User: The target is a DUF6916 domain-containing protein from Rhodobacterales, possibly just one domain of it.

Target sequence: MDQDFTISDFQPQLKSPFSLVLGEEELALDLVEVTPKGQGARDGGAFALLWEGPLDPILDQGVYAMKSKALGQFEVFIVPVGQVDDVTQYEAVFT

Starting nanobody, numbered sequentially along the chain: QVQLVESGGGLVQAGDSLRLSCAASGLTSNVLAMGWFRQAPGREREFVASIIVVLDTTYGTDSVKGRFAISRDNAKNTMYLQMNSLKPEDTAVYYCAAYEYDSSGRLYEYWGQGTQVTVSS

All structures and binding outcomes here are computed predictions, not measurements.

What's the predicted effect on binding of Y101R with L107N?

Model: Negative, and strongly so. In the starting binder's CDR3, Y101 rests against target F94 and T95, and L107 against target V63, V76 and F77. The mutant has no reliable pose. Charged and polar side chains probably suit these largely hydrophobic surfaces poorly, though either substitution could be responsible. The starting design remains the reference.

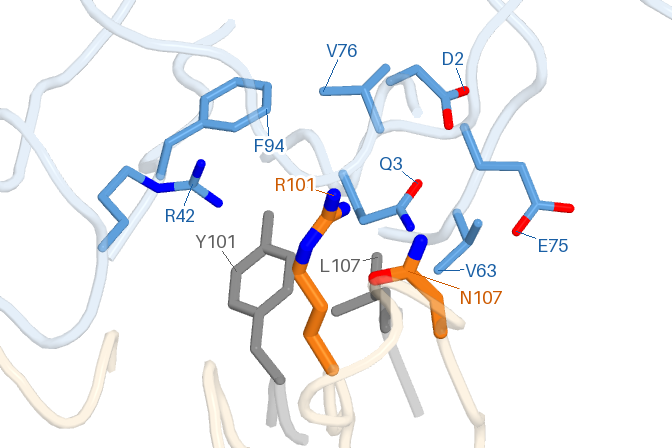
Y101R and L107N near target V63, V76 and F94, with old side chains in gray, new ones in orange and target residues in blue. Throughout, dashed lines are the polar contacts of just the one model drawn; the text goes by what most predictions agree on, which may be fewer bonds.

User: Is the predicted effect of V31L with G105H on affinity positive, negative or null?

Model: Positive. Binder position 31, in CDR1, makes no lasting contact with either side chain. In CDR3, G105 only grazes target Q3, whereas H105 hydrogen-bonds to D4 and lies against R42, both in target loops. Elsewhere, the binder's framework F47 gains contact with target P80 and a backbone hydrogen bond to D60, and binder Y99 meets target Q61. A polar ring reaching those loops is a plausible cause, but neither substitution is tested alone. This mutant becomes the reference.

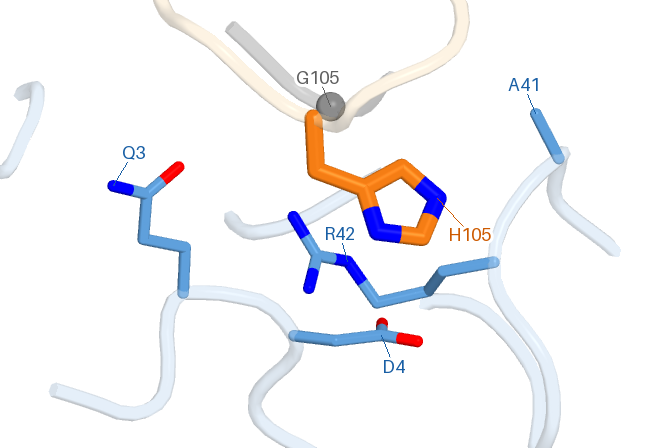
G105H with target Q3, D4, A41 and R42.

User: Characterise the predicted binding outcome of A33F, Y99H and R106L together.

Model: Severely impaired binding. The binder's A33, in CDR1, and Y99, in CDR3, both touch F77 on a target strand, while binder R106 has no steady partner. No convincing pose emerges. Phenylalanine may crowd the space alanine fits, and histidine offers less hydrophobic surface than tyrosine, but their effects can't be separated here.

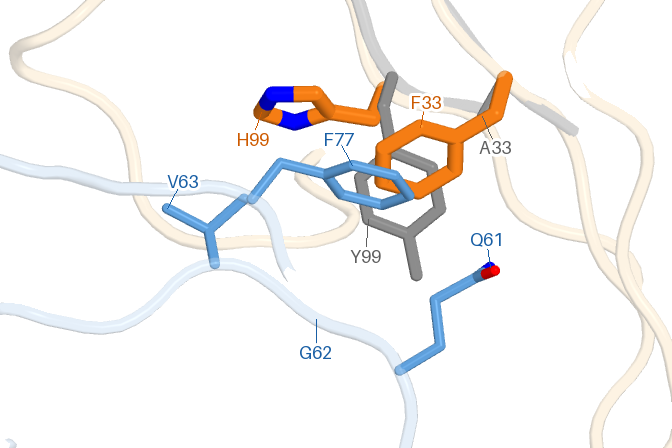
Y99H and A33F, overlaid on the earlier design's pose, with target Q61, V63 and F77.

User: What does L107P do to predicted binding?

Model: It weakens it greatly. Leucine covers the target's strand residues V63, V76 and F77, and with proline the binder finds no dependable pose. Proline has less reach and constrains the backbone, so it may both uncover this patch and distort CDR3.

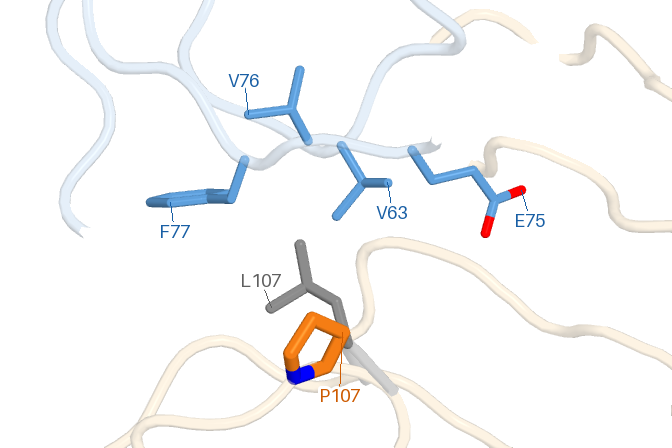
L107P with target V63, E75, V76 and F77.

User: Is E109Q expected to be positive, negative or null for affinity?

Model: Strongly negative. E109, in the binder's CDR3, only brushes target G62 and V63, yet the mutant has no reliable pose. Such faint contacts don't explain the result.

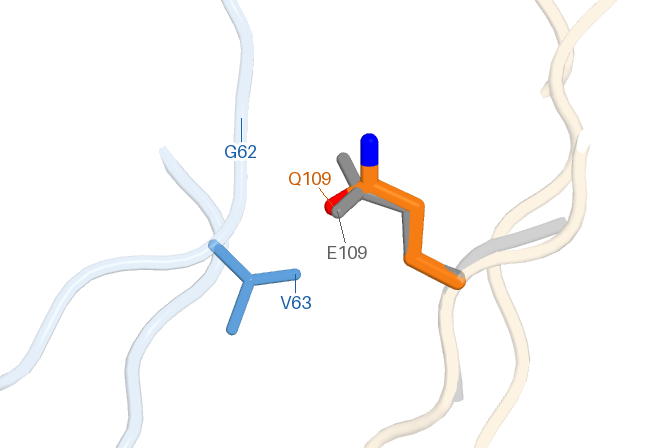
E109Q with target G62 and V63.

User: How would you characterise predicted binding with G35S, Y59L and Y101N?

Model: Improved. In CDR1, S35 hydrogen-bonds to the target's loop residue Q61, which glycine hardly reaches. In CDR2, Y59 touches target V79 and V81 and hydrogen-bonds to E91, while L59 sits against Q61, V79 and P80 instead. Binder N101 hydrogen-bonds to target T95, replacing tyrosine's contact with F94 and its hydrogen bond to the V93 backbone.

Smaller contacts shift too: binder S50 gains packing against target Q61, for example, while F47 loses its bond to target D60. A closer fit around Q61 may drive the gain, though this mutant alone can't show that. All three substitutions enter the reference.

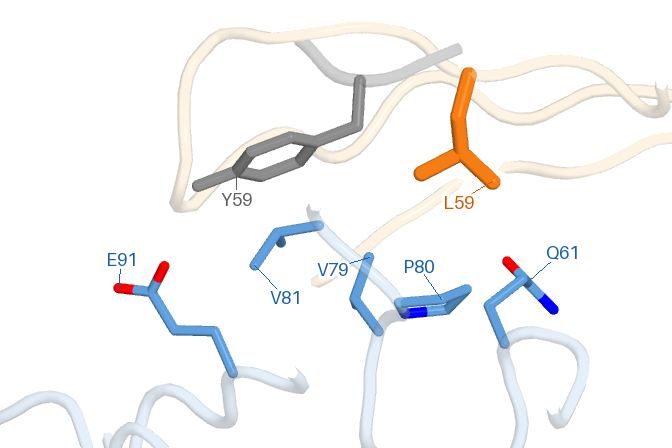
Y59L with target Q61, V79, P80, V81 and E91.

User: How do I52V and Y99L together affect predicted binding?

Model: Negatively, by a wide margin. In the reference, CDR2's I52 contacts target V79, and Y99 hydrogen-bonds to target Q61 while lying against V63 and F77. The mutant yields no trustworthy pose. Both replacements are smaller, and leucine can't make that hydrogen bond, so either could loosen the fit.

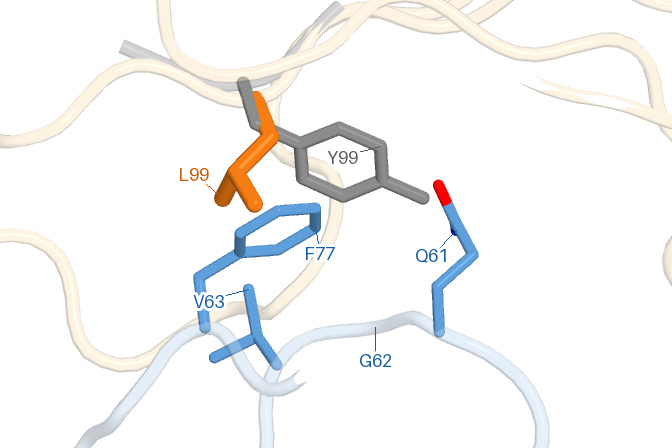
Y99L, overlaid on the earlier design's pose, with target Q61, V63 and F77.

User: Positive, negative or null: what is the computed effect of L59I on affinity?

Model: Negative, and large. Leucine fits against target Q61, V79 and P80, but isoleucine barely reaches them. The two are isomers, so shape is the likely issue: isoleucine branches nearer the backbone than either leucine or the original tyrosine.

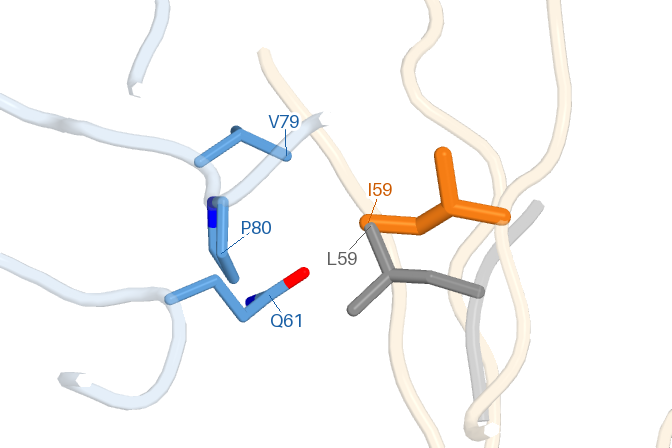
L59I with target Q61, V79 and P80.

User: Characterise the predicted outcome of N101Y.

Model: Greatly improved binding. Asparagine's hydrogen bond to target T95 gives way to tyrosine packing against F94 and T95, at the end of the target chain. The broad aromatic ring seems worth more than that bond. This also suggests that the earlier triple mutant gains despite Y101N. The restored tyrosine stays in the reference.

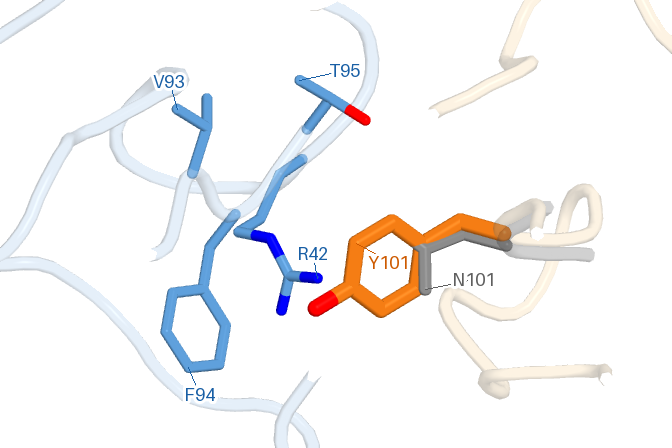
N101Y with target R42, V93, F94 and T95.

User: What's the predicted effect of Y99F with H105Q on binding?

Model: Negative. F99 keeps the contacts with target V63 and F77 but lacks the hydroxyl that bonds to Q61. Q105 still touches target R42 but loses histidine's contact with A41, and binder Y101 slips off target T95. Either substitution could account for the decline, so the reference stands.

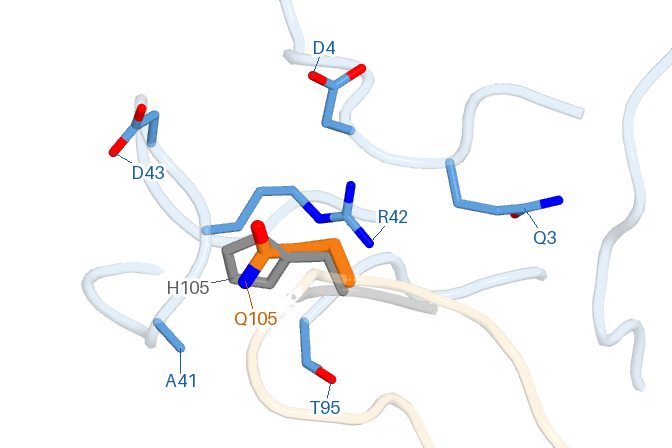
H105Q with nearby target residues including D4, A41, R42 and T95.

User: Are S35D, I52P and L59I together predicted to be positive, negative or null for affinity?

Model: Strongly negative. The binder's S35, I52 and L59 all meet target Q61, and the latter two also touch V79. No credible pose remains. L59I is already costly alone; aspartate may add a poorly solvated charge, and proline may distort CDR2.

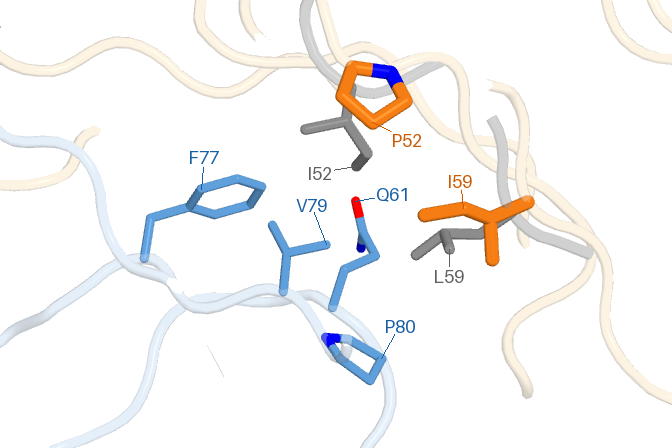
L59I and I52P, overlaid on the earlier design's pose, with target Q61, F77, V79 and P80.

User: Characterise the expected binding outcome of S35G.

Model: Greatly impaired binding. Serine's hydrogen bond to target Q61 disappears, glycine makes no steady contact, and binder Y101 loses touch with target T95. This reversion isolates position 35 and suggests that its small hydroxyl helps seat the whole binder.

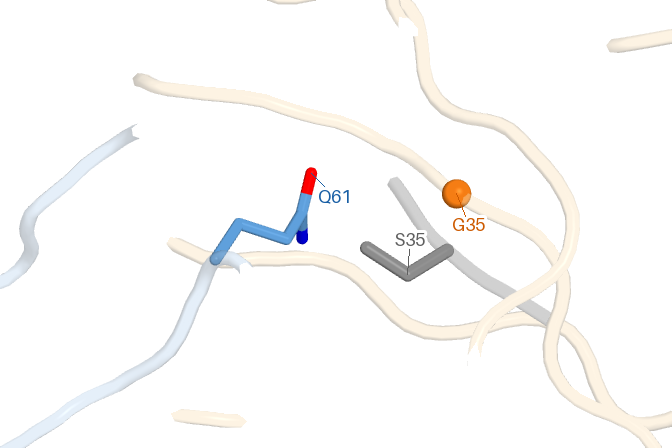
S35G with target Q61.

User: What does R106K do to predicted binding?

Model: Neutral. Neither side chain at this CDR3 position has a persistent target contact, and the positive charge is preserved, which fits the similar outcome. The reference keeps arginine.

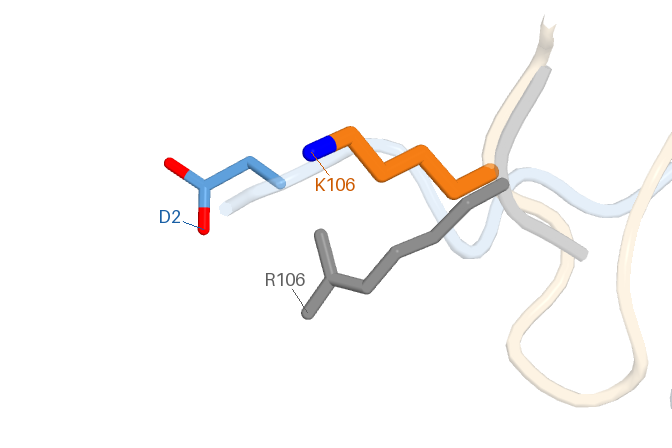
R106K with target D2.

User: Is Y99H alone positive, negative or null for predicted affinity?

Model: Negative, by a lot. Histidine still touches target F77 but loses both the contact with V63 and the hydrogen bond to Q61. Its smaller ring apparently can't span the hydrophobic patch and the polar partner as tyrosine does.

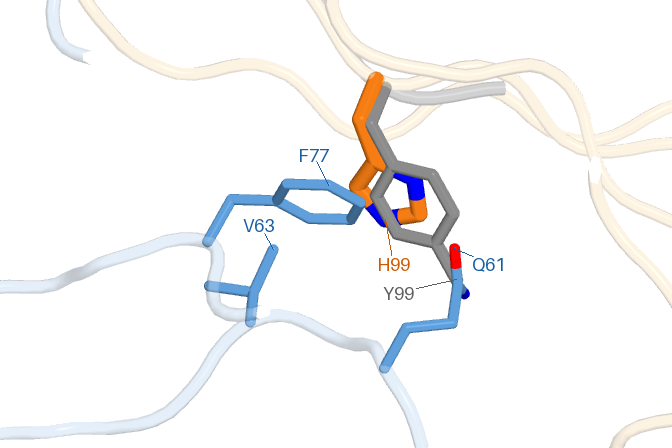
Y99H with target Q61, V63 and F77.

User: How do you characterise predicted binding with Y99M, R106K and L107Y?

Model: Severely impaired, with no dependable pose. Methionine can't reproduce Y99's hydrogen bond to target Q61, and tyrosine may be too bulky where L107 fits against target V63, E75, V76 and F77. R106K changes little alone, so suspicion falls on the other two.

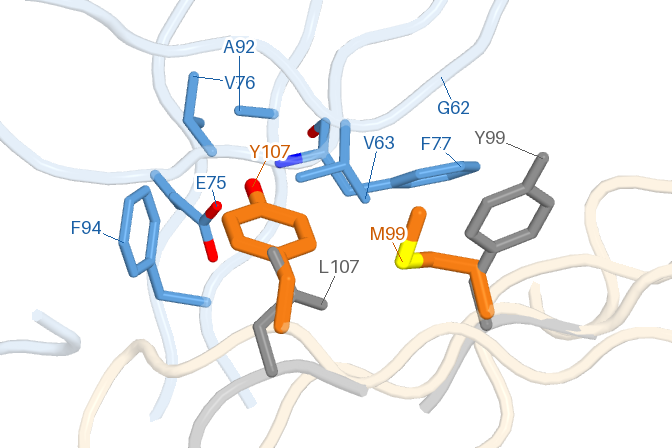
L107Y and Y99M, overlaid on the earlier design's pose, with target V63, E75, V76 and F77.

User: What's the modelled effect of V54T with Y99Q on binding?

Model: Strongly negative. V54, in CDR2, rests on the target's strand residue V93, and threonine would bring a hydroxyl into that nonpolar contact. Glutamine at 99 can hydrogen-bond but has no ring to cover target V63 and F77. The mutant has no reliable pose, and the cause could be either or both.

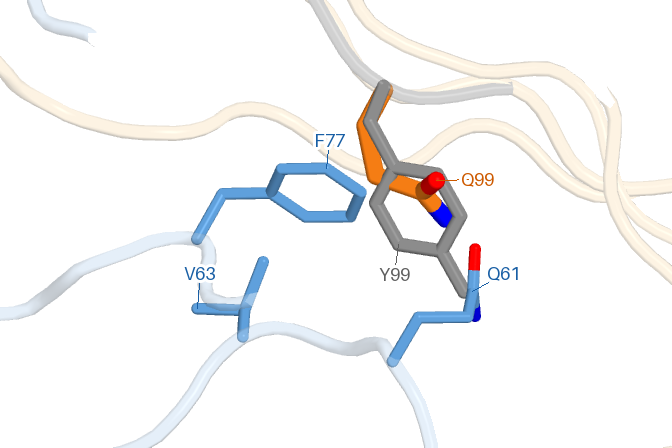
Y99Q, overlaid on the earlier design's pose, with target Q61, V63 and F77.

User: Is the predicted effect of Y101L on affinity positive, negative or null?

Model: Negative, and large. Tyrosine lies against target F94 and T95, while leucine gives no convincing pose. Hydrophobicity alone seems insufficient. Asparagine does support a pose, so leucine may suffer from having neither an aromatic ring nor a hydrogen-bonding group.

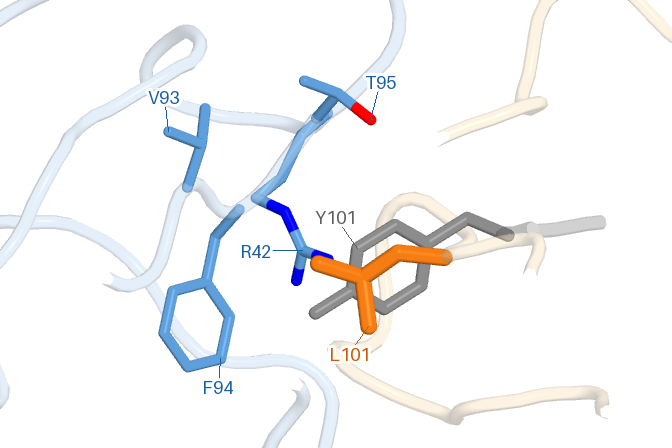
Y101L, overlaid on the earlier design's pose, with target R42, V93, F94 and T95.

User: Which design is best overall, and what does this target want from a binder?

Model: The best is the reference reached with N101Y, which differs from the start by V31L, G35S, Y59L and G105H. It is predicted to bind far better than the starting design, with a confidently modelled interface.

Final sequence: QVQLVESGGGLVQAGDSLRLSCAASGLTSNLLAMSWFRQAPGREREFVASIIVVLDTTLGTDSVKGRFAISRDNAKNTMYLQMNSLKPEDTAVYYCAAYEYDSSHRLYEYWGQGTQVTVSS

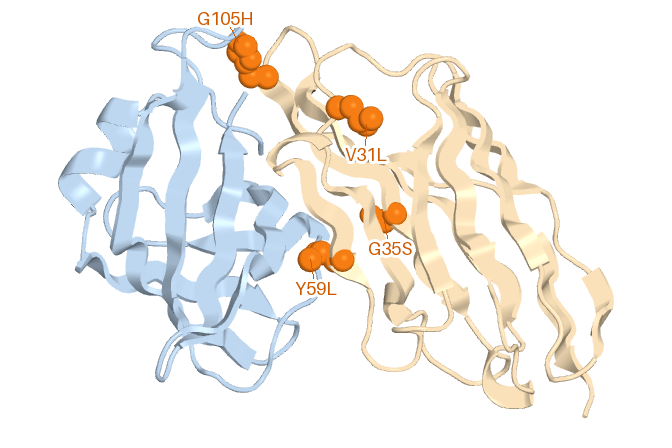
The whole final complex, with the target in pale blue, the binder in pale orange and side chains that differ from the start as orange spheres.

The predictions favor hydrophobic cover for the target's strands, combined with hydrogen bonds to its Q61 from binder S35, S50 and Y99. Position 35 does better with serine than glycine. Position 99 favors tyrosine, which also covers target V63 and F77; every mutant replacing it fares worse.

On the nonpolar surface, the favored design has binder L32, A33 and L107 around target F77, with I52, V54, L55 and L59 across target V79, P80 and V93, though several of these are never tested alone. At the edge, the predictions favor tyrosine at binder position 101 against target F94 and T95. Binder H105 meets target A41 and R42, but its own contribution is less certain.

The predictions argue against isoleucine at binder position 59, histidine at 99, leucine or asparagine at 101 and proline at 107. They also favor keeping E109, for reasons its contacts don't reveal, while position 106 accepts either arginine or lysine.